# Nanobody Side Chains on a DUF736 Protein: An Interface, Position by Position

## The target and its site

The target is a DUF736 domain-containing protein from the bacterium *Sphingopyxis*; the sequence shown may be one domain of it. DUF stands for "domain of unknown function".

Target sequence: MIIGTLTGSASHGFSGMIETVAYQAHITLESLPDFGGEDDPDWRILVGNPANEAEIGAGWNRTLAGHPYIEIMIDDPGLPAPLYAHLTQRLPDKRKYSIRWIRGDDGE

The binder is a nanobody, a single antibody domain that reaches its target mainly through three loops, CDR1, CDR2 and CDR3. Residues in both chains are numbered sequentially along the sequences shown, not by an antibody scheme.

Starting nanobody: QVQLQESGGGLVQAGGSLRLSCAASGSTSSIKRMGWYRQAPGKEREFVAGILLAGIAYYADSVKGRFTISRDNDTVYLQMNSLKPEDTAVYYCAAAASEGGSRGDYVIYWGQGTQVTVSS

Predicted starting complex, target first:
């Protein structure tokens, strides 16, 4: 299920909207330095404007069959449970990414 | 600038527990991650555990299920349970801070280290 769209790149970060019936937020993915852990997040996820932003999640760079994507987890008080999704590029616009909601035990 | 001070190291029997603390001071509002590394004699420093501002924790495989990282404001804790002789090392606190500017979006600050010794 596609629940939103982000614009950006791995080098500049991402921003855009999550839009479900119950949850609507403008989010930003900001890159993190390599801290050394194998499961180390590559991205922190922010909600709100720069003056009042809050951290609500994390992201991990992944590869499946040679195709890069970003796994994200959002754990926000407005959600009944942590939200897992995959960010995948939506050609032909190389900067456009779809947020695909992941339902199931692999995304928990 | 950020300063880090570790405490809580010591000598413990195998199977025992220790709790490490790391207090951050200075420009702490710039800190985005904190974590623990360790260095055993004759080995390279290795990652142990890390935590983000929102409390999202992540661990090295060798300590999963035994160690827990937590944060209370500018203090980070490492609860170490079921300790093994292989956990013997100097444990270092680290913080990643956003210093701004064109080079290096983050600067890593290190504490002085605290010794953990696990006897068999």
């Amino acid at each position: 299920m596609i629940i939103g769209t982000l614009t950006g790149s791995a080098s500049h970060g991402f921003s855009g909207m999550i839009e479900t019936v119950a949850y609507q937020a403008h989010i930003t993915l900001e890159s993190l330095p390599d801290f050394g852990g194998e499961d180390d997040p590559d991205w922190r996820i922010l909600v709100g404007n720069p003056a009042n932003e809050a951290e609500i999640g994390a992201g991990w760079n992944r590869t499946l069959a040679g195709h890069p994507y970003i796994e994200i987890m959002i754990d926000d008080p407005g959600l009944p449970a942590p939200l897992y999704a995959h960010l995948t590029q939506r050609l032909p616009d190389k900067r456009k990414y779809s947020i695909r909601w992941i339902r199931g035990d692999d995304g928990e | 600038q950020v300063q880090l001070q570790e405490s809580g190291g010591g000598l413990v029997q195998a199977g025992g527990s220790l709790r490490l603390s790391c207090a951050a001071s200075g420009s702490t509002s710039s800190i985005k991650r904190m974590g623990w590394y360790r260095q055993a004699p004759g080995k390279e420093r290795e990652f142990v555990a890390g935590i983000l501002l929102a409390g999202i924790a992540y661990y090295a495989d060798s300590v999963k299920g035994r160690f827990t990282i937590s944060r209370d404001n500018d203090t980070v804790y490492l609860q170490m349970n079921s300790l093994k002789p292989e956990d013997t090392a100097v444990y270092y606190c680290a913080a990643a801070a956003s210093e701004g500017g064109s080079r290096g979006d983050y600067v890593i600050y290190w504490g002085q280290g605290t010794q953990v010794t696990v006897s068999s």

Nothing here is measured: the structures are modelled, and every effect on binding is a computed judgement of the interface.

The site has two characters. One is a loop running from the target's L32 to P41. It begins with apolar residues (L32, P33, F35), passes through two glycines (G36, G37) and ends in a cluster of acids (E38, D39, D40) before P41. The other is a surface of strands, including H12, E30, S31, R44, E55, I56, G57, A58, W60 and M73. A binder therefore meets greasy patches and negative charge side by side.

## The starting interface

In the starting model, the binder's R33 does the most varied work. It packs on the target's L32 and F35, hydrogen-bonds to the backbone of P33 and P41, and forms a salt bridge with D40. Framework residues Y37 and F47 also pack on F35. In CDR2, the binder's L52 covers L32 and P41, while L53 and A54 make backbone hydrogen bonds to E55. Y58 packs on D40 and P41. Two places look awkward: the binder's K32 lies close to the target's R44, and its D61 lies close to D39, each a pairing of like charges.

## CDR3 beside F35

The first round makes the substitution A96G. The binder's A96 sits in CDR3, where its small side chain packs on the target's F35. The variant is a better predicted binder and becomes the parent. G96 has only a slight contact with F35, and the model also loses the R33 salt bridge with D40, the packing of Y106 on L32, and the close approach of D61 to D39. Apart from that last relief, these changes point the other way, so the contacts do not explain the gain.

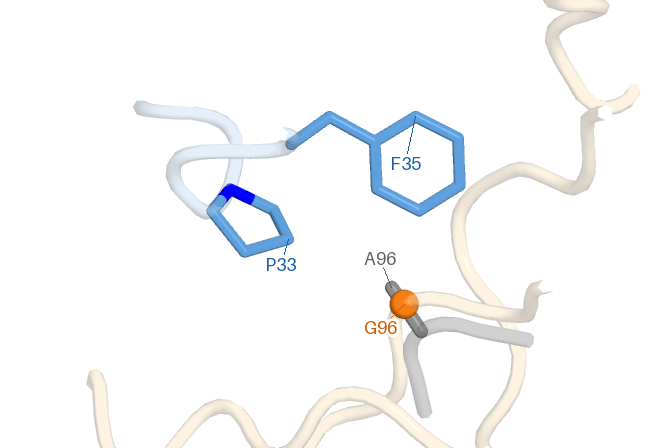
Close-up of A96G with the target's P33 and F35; the old side chain is gray, the new one orange and the target's residues blue. In every panel, a dashed line is a polar contact in that particular model; the text goes by what most predictions agree on, which may be fewer bonds.

## CDR2 along P41 and E55

The next round tries Y58F. In the parent, the binder's Y58 packs on the target's D40 and P41. Phenylalanine keeps the aromatic ring but drops the hydroxyl. Predicted affinity falls, and the parent stays. The model does not place the variant reliably, so there are no trustworthy new contacts from which to argue a cause.

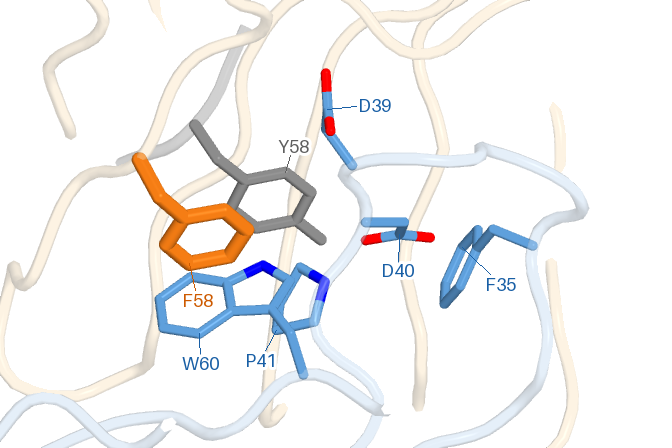
Close-up of Y58F with the target's F35, D39, D40, P41 and W60.

A54I follows. The binder's A54 packs on the target's E55 and makes a backbone hydrogen bond to it. Isoleucine adds a good deal of apolar bulk. This, too, is a poorer predicted binder, so A54 remains. With the pose uncertain, whether the extra bulk is the problem is an open question.

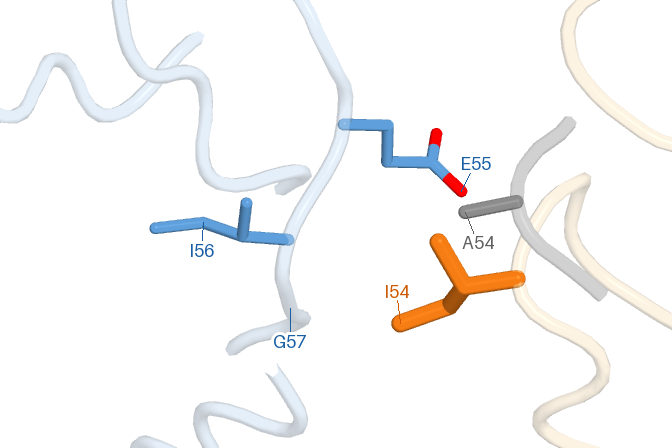
Close-up of A54I with the target's E55, I56 and G57.

One position earlier, the substitution is L53F. What L53 offers the target is a backbone hydrogen bond to E55; its side chain has no listed contact of its own. The change is predicted to diminish binding, and the parent is kept. No dependable pose shows what F53 does, though a large aromatic ring may be hard to accommodate here.

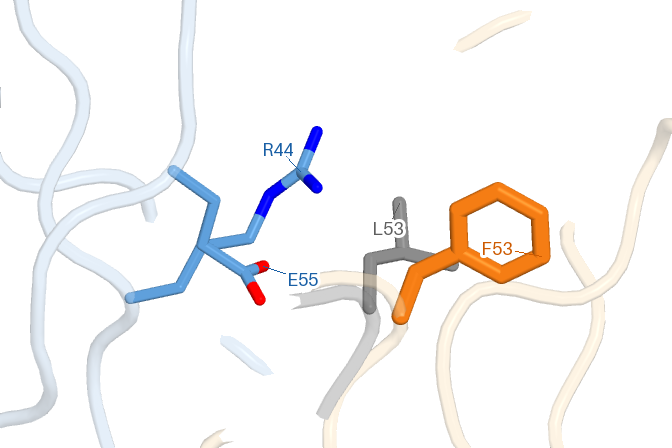
Close-up of L53F with the target's R44 and E55.

L53F and Y58F are then made together, changing the backbone partner of E55 and the aromatic residue over D40 and P41 at once. The modelled interface deteriorates sharply, and neither substitution is carried forward. Each was unfavorable alone, and the pair fares worse still. The model gives neither new side chain a reliable position, so the drop cannot be divided between them.

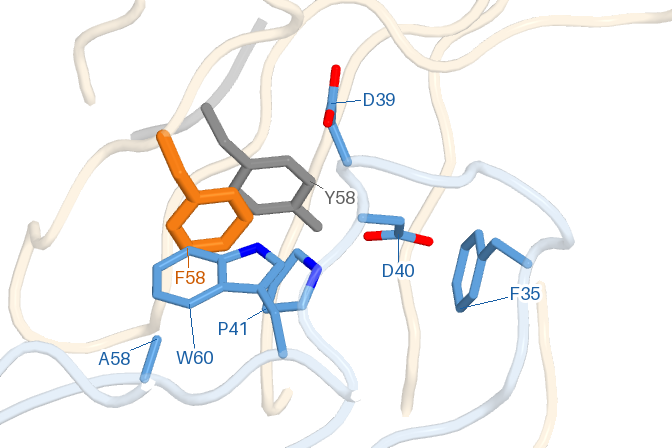
Close-up of Y58F, from the round that pairs it with L53F, with the target's F35, D39, D40, P41, A58 and W60.

L52F tests the neighboring position. In this parent, the binder's L52 packs on the target's L32 and E55. Phenylalanine is also apolar, but larger and flat. The result is a poorer predicted binder, and L52 stays. The variant's contacts are not resolved with confidence; a plausible reading is that this spot suits leucine's size better than an aromatic ring.

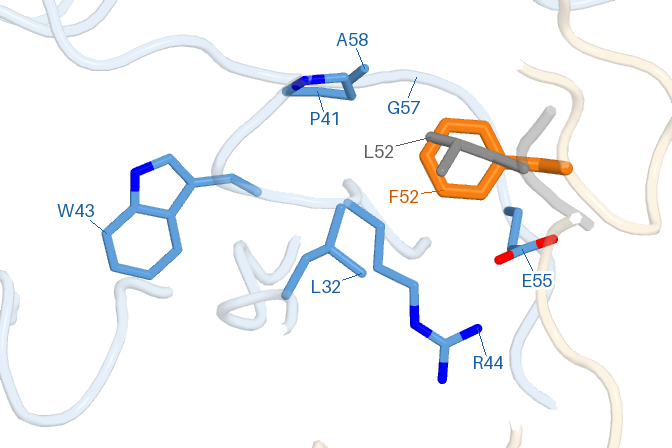
Close-up of L52F with the target's L32, P41, W43, R44, E55, G57 and A58.

## CDR1 and CDR2 between R44 and E55

This round combines K32L in CDR1 with L53N in CDR2. The binder's K32 is the positive charge close to the target's R44, and L53 holds E55 through its backbone. Together, the substitutions are predicted to boost binding, and both enter the parent. L32 of the binder now packs on the target's L32 and P33, while N53 keeps the backbone hydrogen bond to E55. Elsewhere, I56 gains packing on A58 and Y58 gains packing on D39, while L52 loses its packing on E55. Replacing a like-charge contact with apolar packing is a likely benefit, but the pair does not show how much either change contributes.

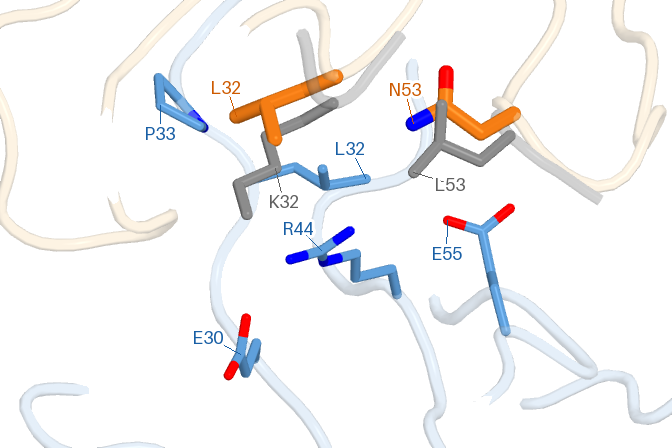
Close-up of K32L and L53N with the target's E30, L32, P33, R44 and E55.

## CDR2 over L32 and P41

L52K puts a long, positively charged side chain where the binder's L52 packs on the target's L32 and P41. Predicted affinity falls steeply, and the parent is unchanged. The new side chain has no reliable modelled position. The likely reason is polarity: a charged group is a poor replacement for leucine against two apolar residues.

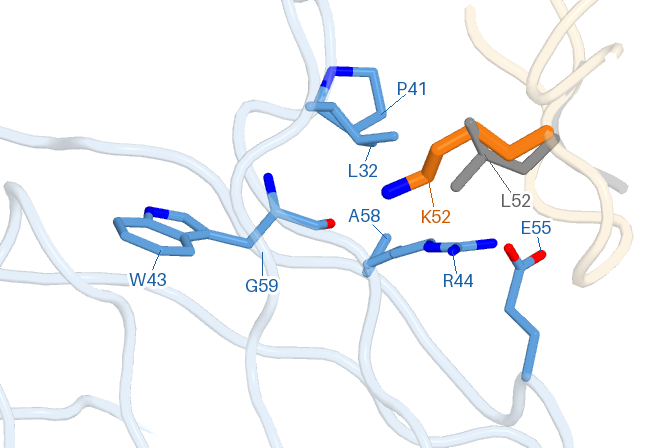
Close-up of L52K, laid onto the earlier design's pose, with the target's L32, P41, W43, R44, E55, A58 and G59.

The following round pairs L32M in CDR1 with L52F in CDR2. The binder's L32 packs on the target's L32 and P33, and its L52 on L32 and P41, so both substitutions alter the cover over the same target leucine. The modelled interface becomes much worse, and the parent keeps both leucines. L52F was already unfavorable alone in an earlier parent, but L32M has no test of its own, and its share is unknown. Neither new side chain is placed dependably.

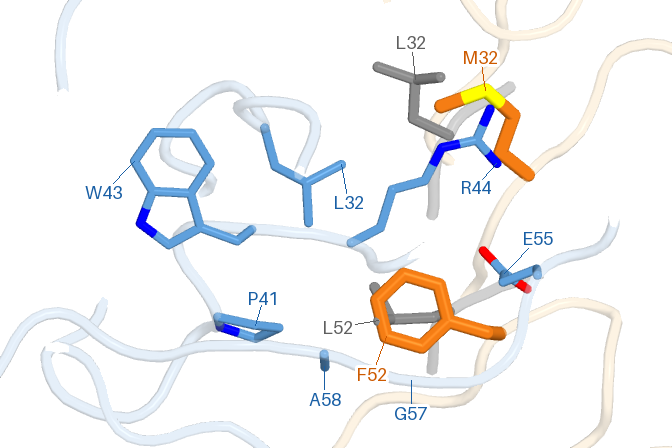
Close-up of L52F and L32M with the target's L32, P41, W43, R44, E55, G57 and A58.

## Back to CDR3 at position 96

G96P revisits the position beside the target's F35, where the parent's glycine makes little contact. Proline adds an apolar side chain and stiffens the backbone. Predicted binding is essentially unchanged, and G96 is retained. P96 does pack on F35, the binder's R33 regains its salt bridge with D40, and F47 gains packing on G36. Against that, the binder's L32 loses its packing on the target's L32, and Y37 loses a hydrogen bond to the backbone of G37. Gains and losses may simply offset each other.

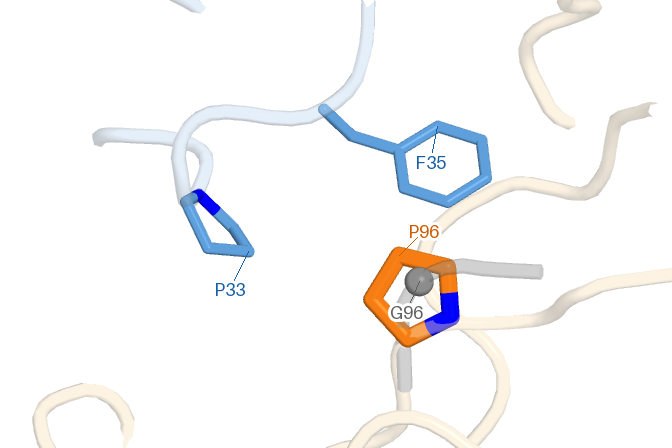
Close-up of G96P with the target's P33 and F35.

## CDR1 facing D40

R33K exchanges one positively charged residue for another. The parent's R33 packs on the target's L32 and F35 and hydrogen-bonds to the backbone of P33 and P41, but no salt bridge with D40 is listed for it. The variant is a better predicted binder and becomes the parent. K33 keeps all those contacts, adds packing on P33 and forms the salt bridge with D40. K64 also gains a salt bridge with D39, and Y106 gains hydrogen bonds to S31, while Y37 loses its bond to the G37 backbone and A94 its packing on F35. Better charge pairing with the acidic loop is the likeliest reason.

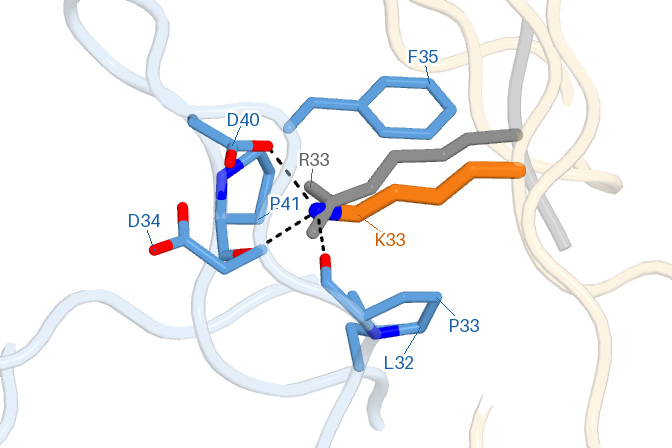
Close-up of R33K with the target's L32, P33, D34, F35, D40 and P41.

## CDR2 from E55 to M73

A54D and I56M arrive together. The binder's A54 packs on the target's E55 and bonds to it through its backbone; I56 packs on G57 and M73. The pair is a far poorer predicted binder, and the parent stands. D54 still packs on E55 but loses the backbone hydrogen bond, as does the neighboring N53. M56 shifts its packing to A58 and W60, and Y58 no longer packs on D39. Placing an acid against E55 probably hurts through like charge, though I56M may contribute as well.

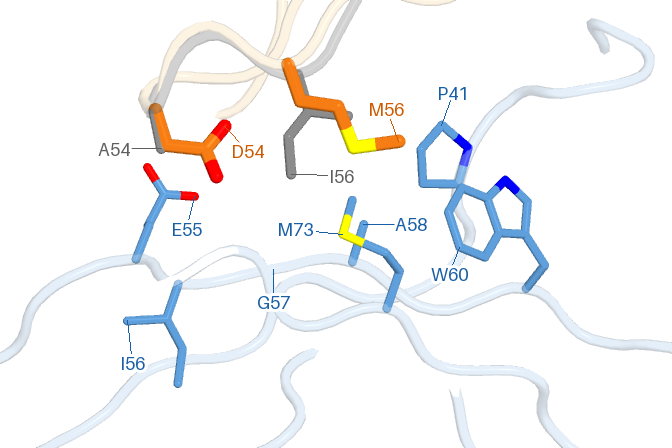
Close-up of I56M and A54D with the target's P41, E55, I56, G57, A58, W60 and M73.

Next come L52K and Y59R, two positive charges in CDR2. The binder's L52 packs on the target's L32 and P41, whereas Y59 has no steady contact with the target. The computed interface is much poorer, and both original residues remain. Neither new side chain has a trustworthy pose. L52K was just as damaging in kind when tried alone, which fits the apolar surroundings; the effect of Y59R cannot be separated.

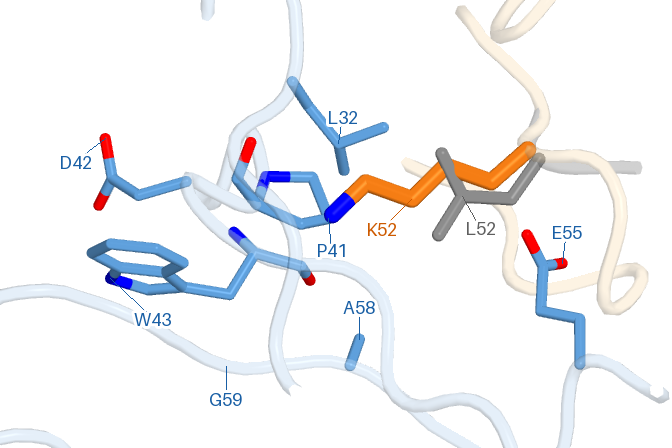
Close-up of L52K, laid onto the earlier design's pose, with the target's L32, P41, D42, W43, E55, A58 and G59.

## CDR3 near H12 and S31

R103N replaces a long charged side chain with a short polar one. The binder's R103 packs on the target's H12. The outcome is about level with the parent, which is kept. N103 hydrogen-bonds to the backbone of H12 and packs on S31, and Y106 also gains packing on S31. One modest set of contacts seems to stand in for another.

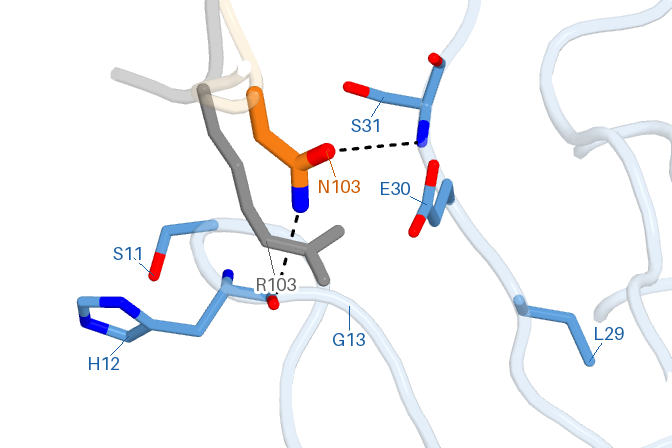
Close-up of R103N with the target's S11, H12, G13, L29, E30 and S31.

## CDR2 positions 54 and 58 together

A54I and Y58F now appear as a pair. Each was unfavorable alone, but in an earlier parent that still had K32, R33 and L53. Here, the binder's A54 packs on the target's E55 with a backbone hydrogen bond, and Y58 packs on D39, D40 and P41 with a hydrogen bond to D40. This time the modelled interface improves, and both substitutions join the parent. I54 packs on E55 and G57; F58 packs on F35 as well as D39, D40 and P41. The binder's L32 gains packing on R44, F47 gains packing on G36, and N53 trades its backbone hydrogen bond to E55 for one from its side chain. I56 loses its packing on G57. Added apolar contact may outweigh the lost hydrogen bonds, but whether the pairing or the changed parent makes the difference is unresolved.

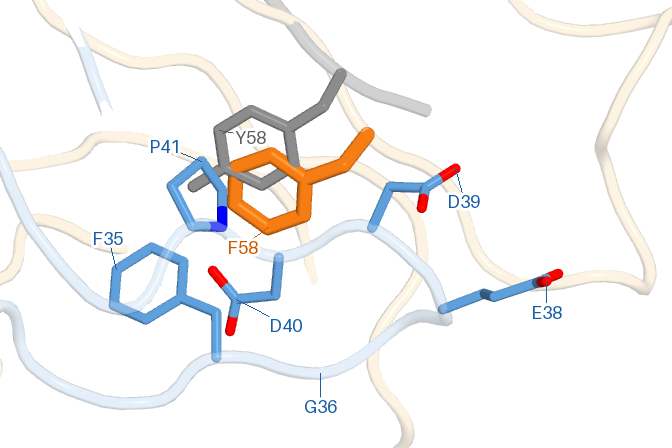
Close-up of Y58F, from the round that pairs it with A54I, with the target's F35, G36, E38, D39, D40 and P41.

## CDR1 at positions 33 and 32

K33L removes the charge at the center of CDR1's contacts. The binder's K33 packs on the target's L32 and F35, hydrogen-bonds to the backbone of P33 and P41, and pairs with D40. The substitution is predicted to diminish binding severely, and K33 stays. L33 packs only on P33 and F35. R103 gains a salt bridge with E53 and I108 gains packing on F35, but F58 loses its packing on F35 and D39, and the binder's L32 loses the target's L32. The likely cause is that leucine cannot replace the lysine's charge or hydrogen bonds.

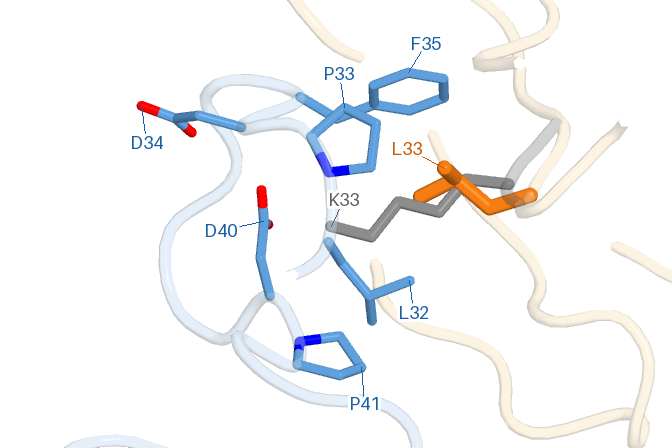
Close-up of K33L with the target's L32, P33, D34, F35, D40 and P41.

L32D tests an acid next door. The binder's L32 packs on the target's L32, P33 and R44. The variant is a poorer predicted binder, so the leucine is retained. D32 does form a salt bridge with R44, but it packs only on L32. R103 gains packing on H12, and Y106 loses its hydrogen bond to the S31 side chain. The new charge pair probably does not repay the lost apolar contact.

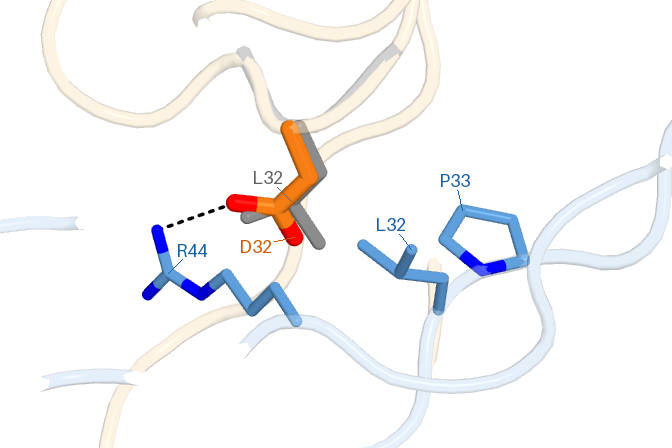
Close-up of L32D with the target's L32, P33 and R44.

## The complete interface

The best design is thus the parent that carries K32L, R33K, L53N, A54I, Y58F and A96G. It is a far better predicted binder than the starting nanobody, and its modelled interface is confident.

Final nanobody: QVQLQESGGGLVQAGGSLRLSCAASGSTSSILKMGWYRQAPGKEREFVAGILNIGIAFYADSVKGRFTISRDNDTVYLQMNSLKPEDTAVYYCAAGASEGGSRGDYVIYWGQGTQVTVSS

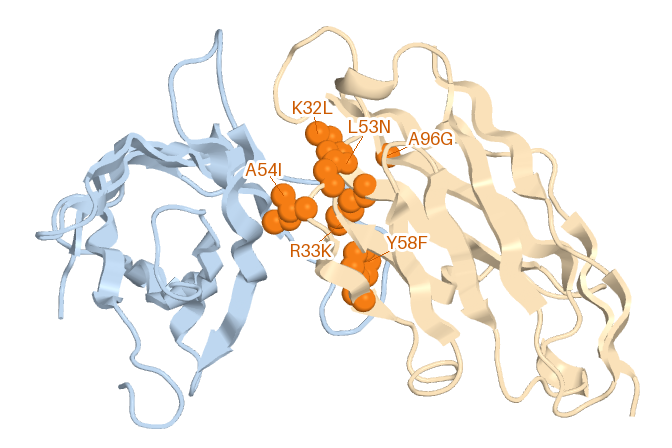
The whole final complex, with the target pale blue, the binder pale orange and the side chains that differ from the start shown as orange spheres.

## What this target wants from a binder

The predictions favor a positive charge at binder position 33, facing D40 and within reach of the backbone of P33 and P41. Lysine does better than arginine in the one direct comparison, and leucine does far worse.

Around that charge, the site favors apolar cover. Position 52 calls for leucine against the target's L32 and P41: phenylalanine is unfavorable and lysine much more so. Position 32 also suits leucine. Aspartate is poorer there despite pairing with R44; lysine's replacement coincided with a gain, but L53N came with it.

Near E55, asparagine at 53 belongs to the favored design, though it was never isolated, and phenylalanine at 53 is best avoided. Isoleucine at 54 and phenylalanine at 58 are favored together in the later parent, not singly in the earlier one. An acid at 54 is a risk beside E55, although it was tested only alongside I56M.

In CDR3, position 96 favors glycine over alanine and accepts proline about equally. Position 103 tolerates arginine or asparagine. Y106, which contacts S31, L32 and P33, was never varied, nor were the framework residues Y37 and F47, which pack on F35. K64 pairs with E38 in the final model, while D61 lies near that same acid, a like-charge contact left untested.

The broad lesson is to match each patch: positive charge toward the acidic loop, well-sized apolar side chains over L32, P33 and P41, and no charge where leucine packs.